# Tuning a minibinder against a PilZ domain protein

The starting design is a 69-residue minibinder that lays two helices against a PilZ domain protein from Pseudovibrio.

Target sequence: MIPRPKLLEIENRDFKRHACHWPVVLLTDNFNRSCVIEDISNGGCRLLINTGKLVSGDTVKIQVPTRKLSFSGKVVWLHCEEAGIKFTSKPAKL

Starting design: QNNKGKVTVEMIEEFMDSFEKFMDDFDKWGDEQIKKGGLSEEQVEDMIVDLIMANAAKMMDMIEALEAQ

This is the structural model for those sequences.
């Protein structure tokens, strides 16, 4: 069994971010919202999005039409018109 | 206790370190390709994200294997 602090350290590792400005669709059970990935890393992405009705901890799906892929994530922070998303699934083809 | 094929925290850390170094080198290579006119900025960005998404998938596999042990 792996100690929880060590696993948390891996999950919280700060990965290098690569700028991209990709139009994407954020999906929840209740609504879909067009937005933009501002940057992406091994652990997640940062969105430029209207954050109304989003709450930290929400499970979301992100569709990236230009890449024909999608992934699931969790909202880990919200600030103004930005949302931080942690990846929670492997990418899948659309 | 045979740990052949076992995933460890050290293996995941080494994997993450190696990927970051590879991506630094890839960024330099991509810049040179753009300067030469061999690839567009969009093409290099597409390659970078493909690499990131593949790496993220592999890392999730390793973490799942670690947690299952």

Helix 1 rests on target I10 and F15 and offers acidic side chains to target R13 and K16. Helix 2 covers target W22, I40 and F87, flanked by salt bridges to target R67 and K90. Residues not marked as the target's belong to the binder.

All structures and binding effects here are computed and would need experimental confirmation. Each trial mutates the baseline, meaning the best design so far.

## Trial 1: D50G

Problem: D50, on helix 2, forms a salt bridge with target R67. How would you describe the impact of D50G?

Solution: Negligible, the prediction suggests, so the baseline stays. Glycine gives up the bridge, which may be dispensable, while E45 picks up target C20.

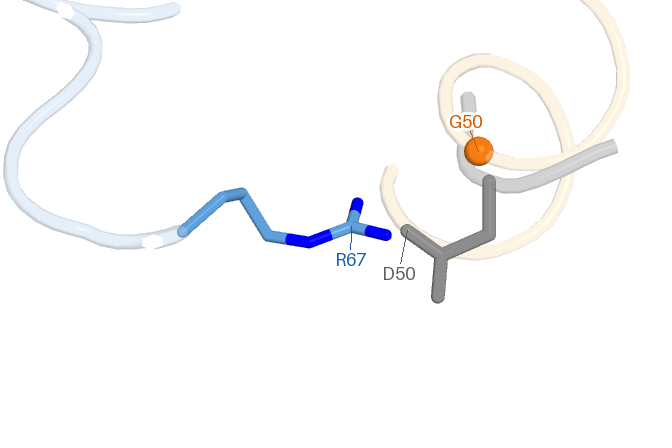
D50G beside target R67, with the old side chain gray, the new orange and target residues blue. Only one of the repeated predictions is pictured each time, with dashes for its possible hydrogen bonds; the text goes by what most predictions agree on, which may be fewer bonds.

## Trial 2: E13Q

Problem: E13, on helix 1, only grazes target R13. Would you keep E13Q or drop it?

Solution: Either way; predicted binding hardly shifts, and the baseline stays. Glutamine hydrogen-bonds to target E9, apparently adding little.

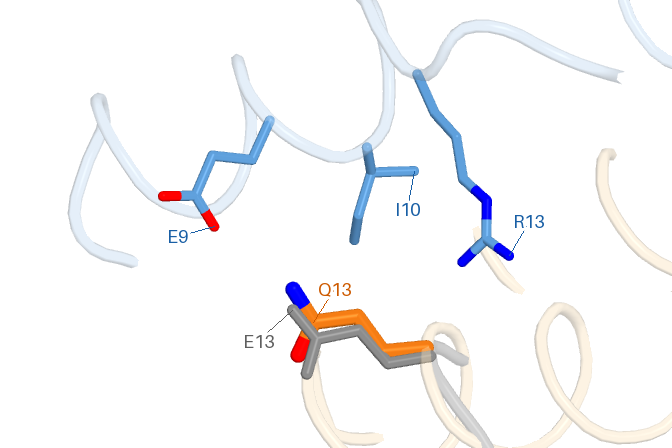
E13Q with target E9, I10 and R13.

## Trial 3: F19Y and I52K

Problem: F19, on helix 1, brushes target N42, while I52, on helix 2, nestles against target H18, I40 and S41. How do F19Y and I52K affect recognition?

Solution: Predicted recognition suffers badly, and no reliable bound arrangement emerges. Burying lysine's charge is a plausible cause, though the tyrosine may contribute.

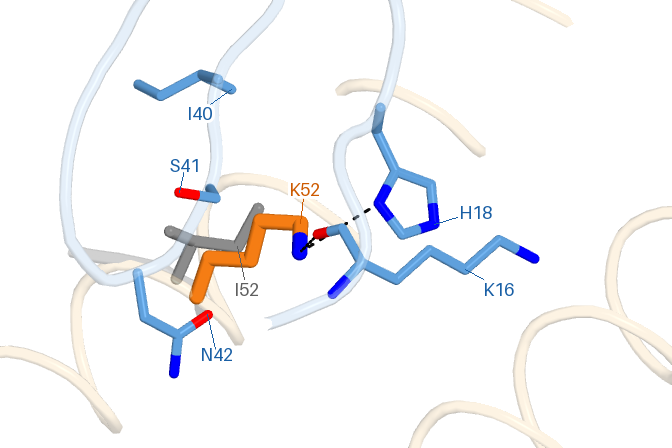
I52K with target H18, I40 and S41.

## Trial 4: F19M

Problem: F19 makes scant contact with target N42. Would F19M strengthen the grip?

Solution: Yes, predicted binding strengthens, and F19M joins the baseline. Methionine lies against target F15 and N42, and E20 also reaches target F15, although helix 2 loses some packing. A flexible chain probably fits here better than a rigid ring.

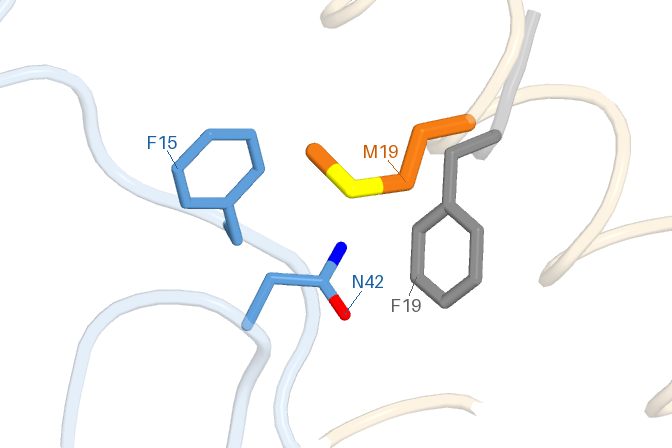
F19M with target F15 and N42.

## Trial 5: V49A and M59R

Problem: On helix 2, V49 touches target W22 and M59 touches target F15. Would V49A with M59R raise or lower binding?

Solution: Raise it greatly, by the prediction, and both enter the baseline. Each position keeps its partner. E45 now meets target A19 and hydrogen-bonds to target H21, and D46 hydrogen-bonds to target W22, while N55 leaves target N42. The smaller alanine may let the helix settle closer, but neither mutation is tested alone.

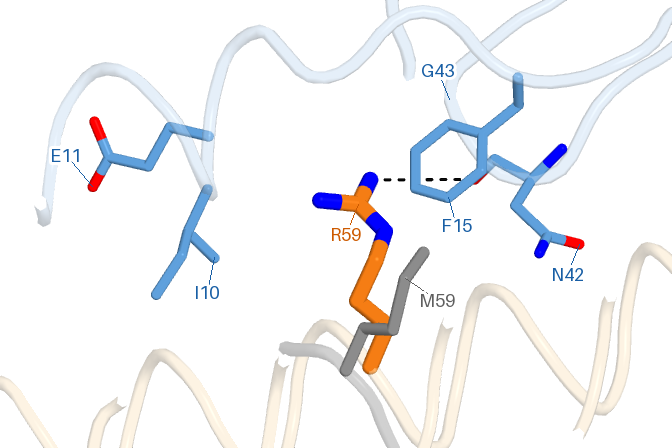
M59R with target E11, F15 and N42.

## Trial 6: M23V

Problem: M23, on helix 1, now scarcely reaches target H18. Does M23V push affinity up or down?

Solution: Neither, as computed, so M23 stays. Valine is similarly peripheral, and losing some helix 1 contacts with target K6 and I10 seems tolerable.

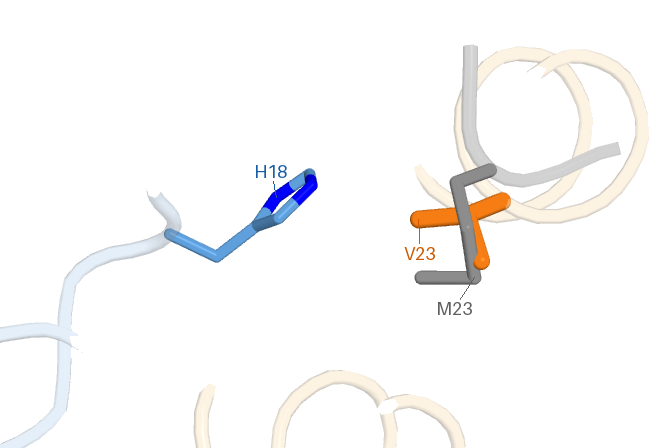
M23V with target H18.

## Trial 7: A49I and R59M

Problem: A49 rests on target W22, and R59 on target F15. What is the impact of A49I with R59M?

Solution: Strongly negative, the prediction says. Both partners remain and N55 regains target N42, but E45 and D46 lose their hold on target A19, H21 and W22. This nearly reverses trial 5, suggesting that those contacts matter.

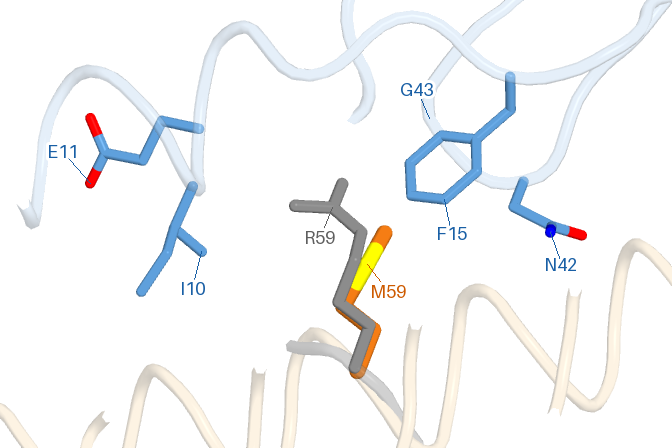
R59M with target E11, F15 and N42.

## Trial 8: M23L and I48K

Problem: M23 skims target H18, while I48, on helix 2, presses against it. Would you keep M23L with I48K?

Solution: Drop it; predicted binding suffers. Leucine stays peripheral. Lysine hydrogen-bonds to target H18, but D27 loses its links to target H18 and K16, perhaps because the new charge competes with them.

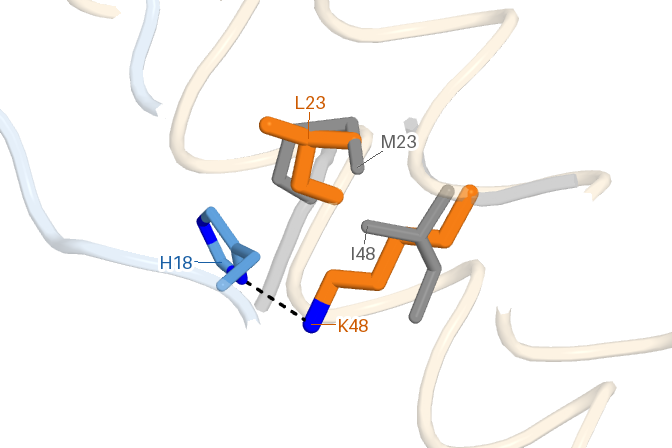
I48K and M23L with target H18.

## Trial 9: E13K

Problem: In this baseline, E13 forms a salt bridge with target K6. What does E13K do to recognition?

Solution: Modelled recognition looks essentially the same, and E13 stays. Lysine pairs with target E9 instead, probably an even trade.

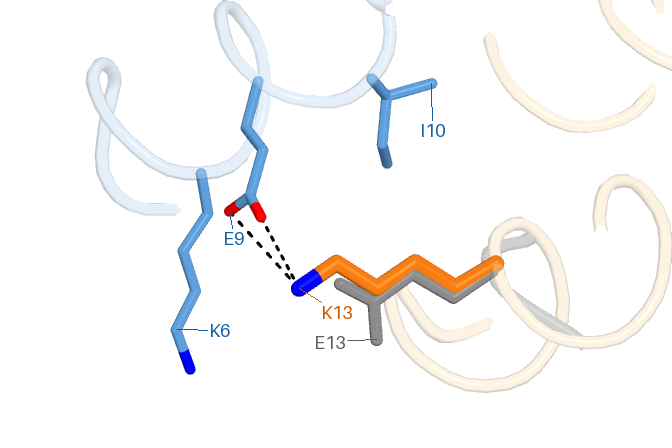
E13K with target K6, E9 and I10.

## Trial 10: D50E

Problem: D50 pairs with target R67. Would D50E tighten the grip?

Solution: No, predicted binding stays roughly level, so D50 remains. The longer glutamate keeps the bridge and adds packing against target W22 and R67, yet the extra contact brings no evident benefit.

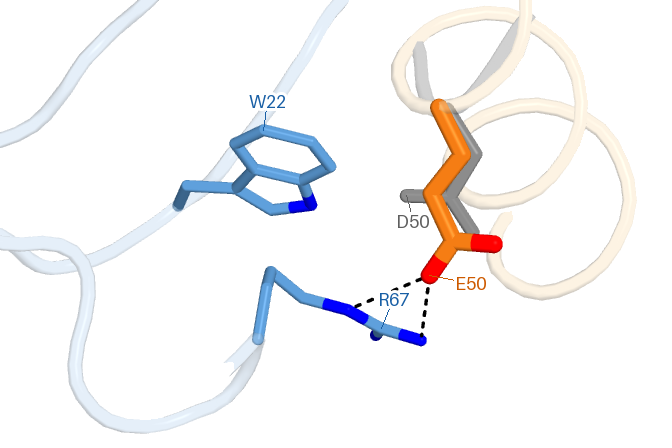
D50E with target W22 and R67.

## Trial 11: E13L

Problem: E13 offers its charge to target K6. Would E13L raise or lower binding?

Solution: Neither is expected, and the baseline holds. Leucine leans on target E9 and I10 while the binder's E10 takes over the bridge to target K6, which may compensate.

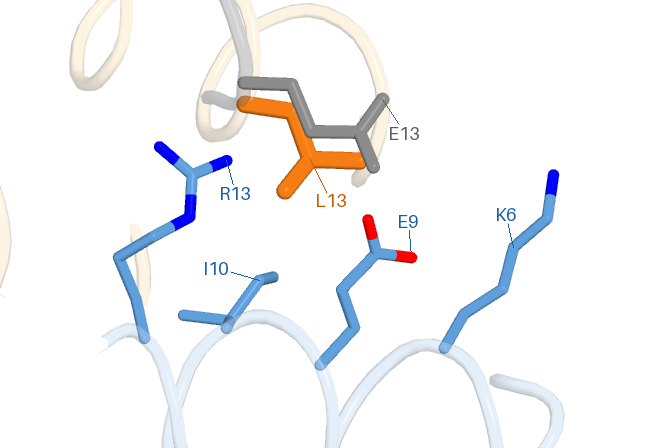
E13L with target K6, E9 and I10.

## Trial 12: A49P and E67K

Problem: A49 touches target W22, and E67, late in helix 2, sits near the like-charged target E11. Do A49P and E67K push affinity up or down?

Solution: Down, as predicted. Lysine bridges to target E11 and proline touches target C20 and W22, but the E45 and D46 contacts vanish again. Proline may distort the helix enough to outweigh the better charge match.

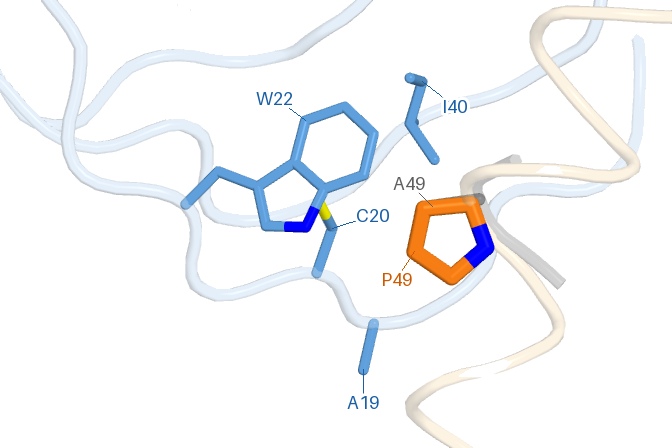
A49P with target A19, C20, W22 and I40.

## Trial 13: D27L and M60S

Problem: D27, on helix 1, engages target K16 and H18, while M60, on helix 2, lies along target F87 through K90. How would you describe the impact of D27L with M60S?

Solution: Severely negative in the prediction, which cannot place the binder with confidence. Leucine cannot make the polar bonds and serine lacks methionine's hydrophobic reach, so either could be responsible.

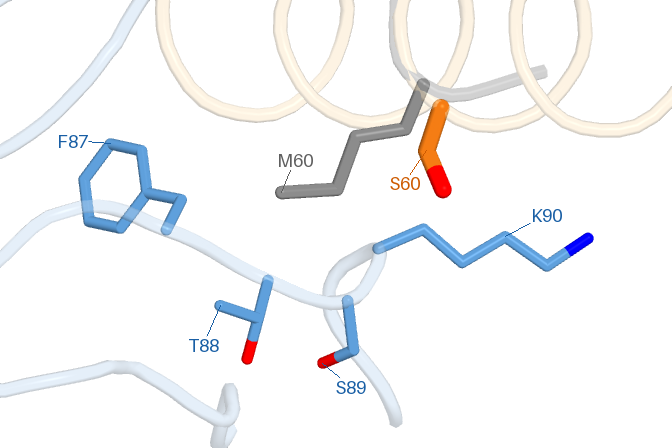
M60S with target F87, T88, S89 and K90.

## Trial 14: D27Y and R59K

Problem: D27 bridges to target K16 and hydrogen-bonds to target H18, and R59 lies on target F15. Would you keep D27Y with R59K?

Solution: Drop it; computed binding falls sharply. Lysine finds the target's backbone and a salt bridge with target D14, but tyrosine merely rests against target H18. Losing D27's polar bonds is a likely cost, though the effects are not separated.

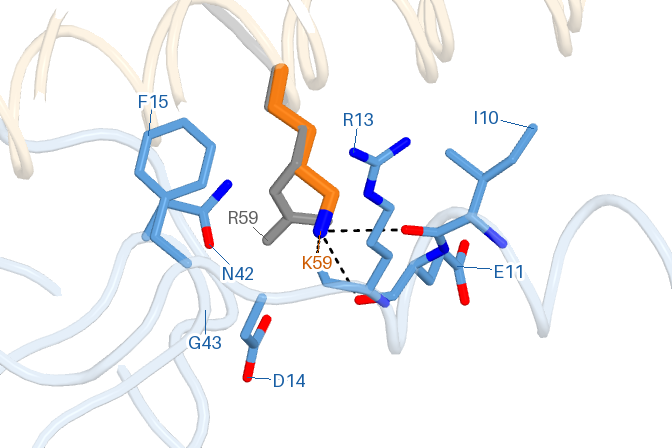
R59K with target I10, E11, R13, D14 and F15.

## Trial 15: M16V

Problem: M16, on helix 1, contacts target I10, R13 and F15. How does M16V affect recognition?

Solution: Predicted recognition improves, and M16V joins the baseline. Valine retains target R13 and F15, V9 shifts from target I10 to L7, and R59 trades target F15 for a salt bridge with target E11. The shorter side chain may allow this repacking.

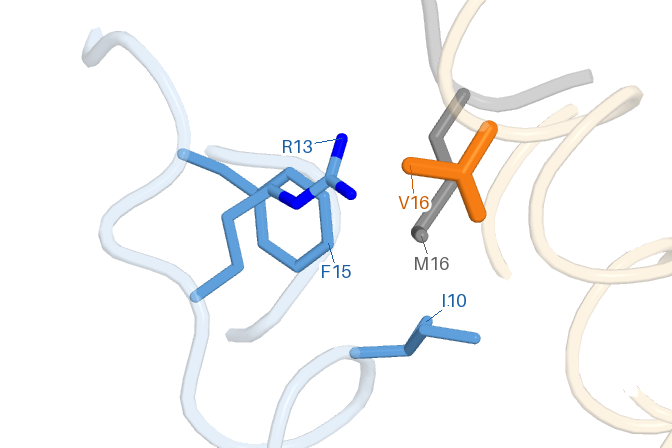
M16V with target I10, R13 and F15.

## Trial 16: D50E

Problem: With V16 in place, D50 still pairs with target R67. Would D50E strengthen the grip now?

Solution: No, modelled binding stays about where it was, and D50 remains. Glutamate keeps the bridge and touches target W22, and D46 also bridges to target R67. Extra contacts here again seem to count for little.

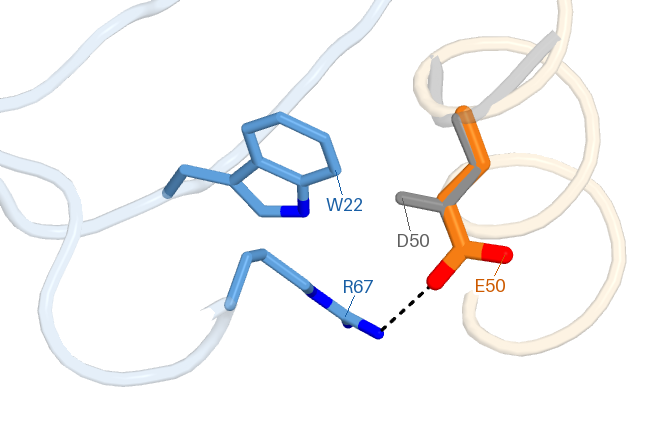
D50E with target W22 and R67.

## Trial 17: I12K and E45D

Problem: I12, on helix 1, lightly brushes target L7 and I10, while E45, on helix 2, holds target A19 and H21. Would I12K with E45D raise or lower binding?

Solution: Lower it, the prediction indicates. Lysine bridges to target E11, but V9 and E13 release target K6, and aspartate hydrogen-bonds to target H18 in place of H21. Either rearrangement could explain the loss.

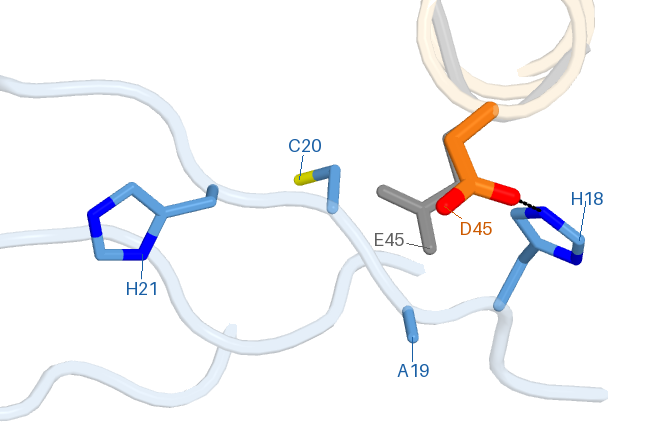
E45D with target H18, A19, C20 and H21.

## The final design: M16V, F19M, V49A and M59R

The best design comes from trial 15. Its modelled interface is confident, and it is predicted to bind far better than the start.

Final sequence: QNNKGKVTVEMIEEFVDSMEKFMDDFDKWGDEQIKKGGLSEEQVEDMIADLIMANAAKRMDMIEALEAQ

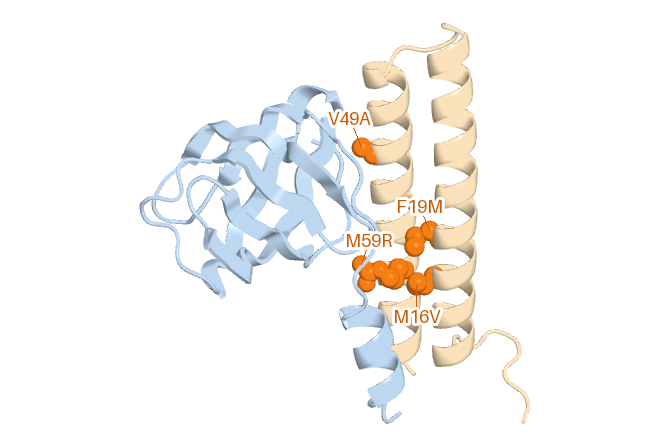
The final complex, with the target pale blue, the binder pale orange and the mutated side chains as orange spheres.

## What this target wants

The predictions favor a hydrophobic face on helix 2, with I48, I52, M53 and M60 covering target H18, I40 and F87. On helix 1, they favor compact V16 and flexible M19 beside target F15. Small A49 and cationic R59 are favored as a pair, accompanied by hydrogen bonds from E45 and D46 to target H21 and W22.

Acidic D17, E20, D24, D27 and D61 complement target R13, K16 and K90. Positions 13 and 50 tolerate every substitution tried, and position 23 accepts valine.

The cautions all come from paired mutations, so individual blame is uncertain. The predictions disfavor designs with lysine at 12, 48 or 52, isoleucine or proline at 49, shorter side chains at 45 or 60, or a replacement for D27 or R59. A new salt bridge does not appear to repay the loss of an established set of contacts.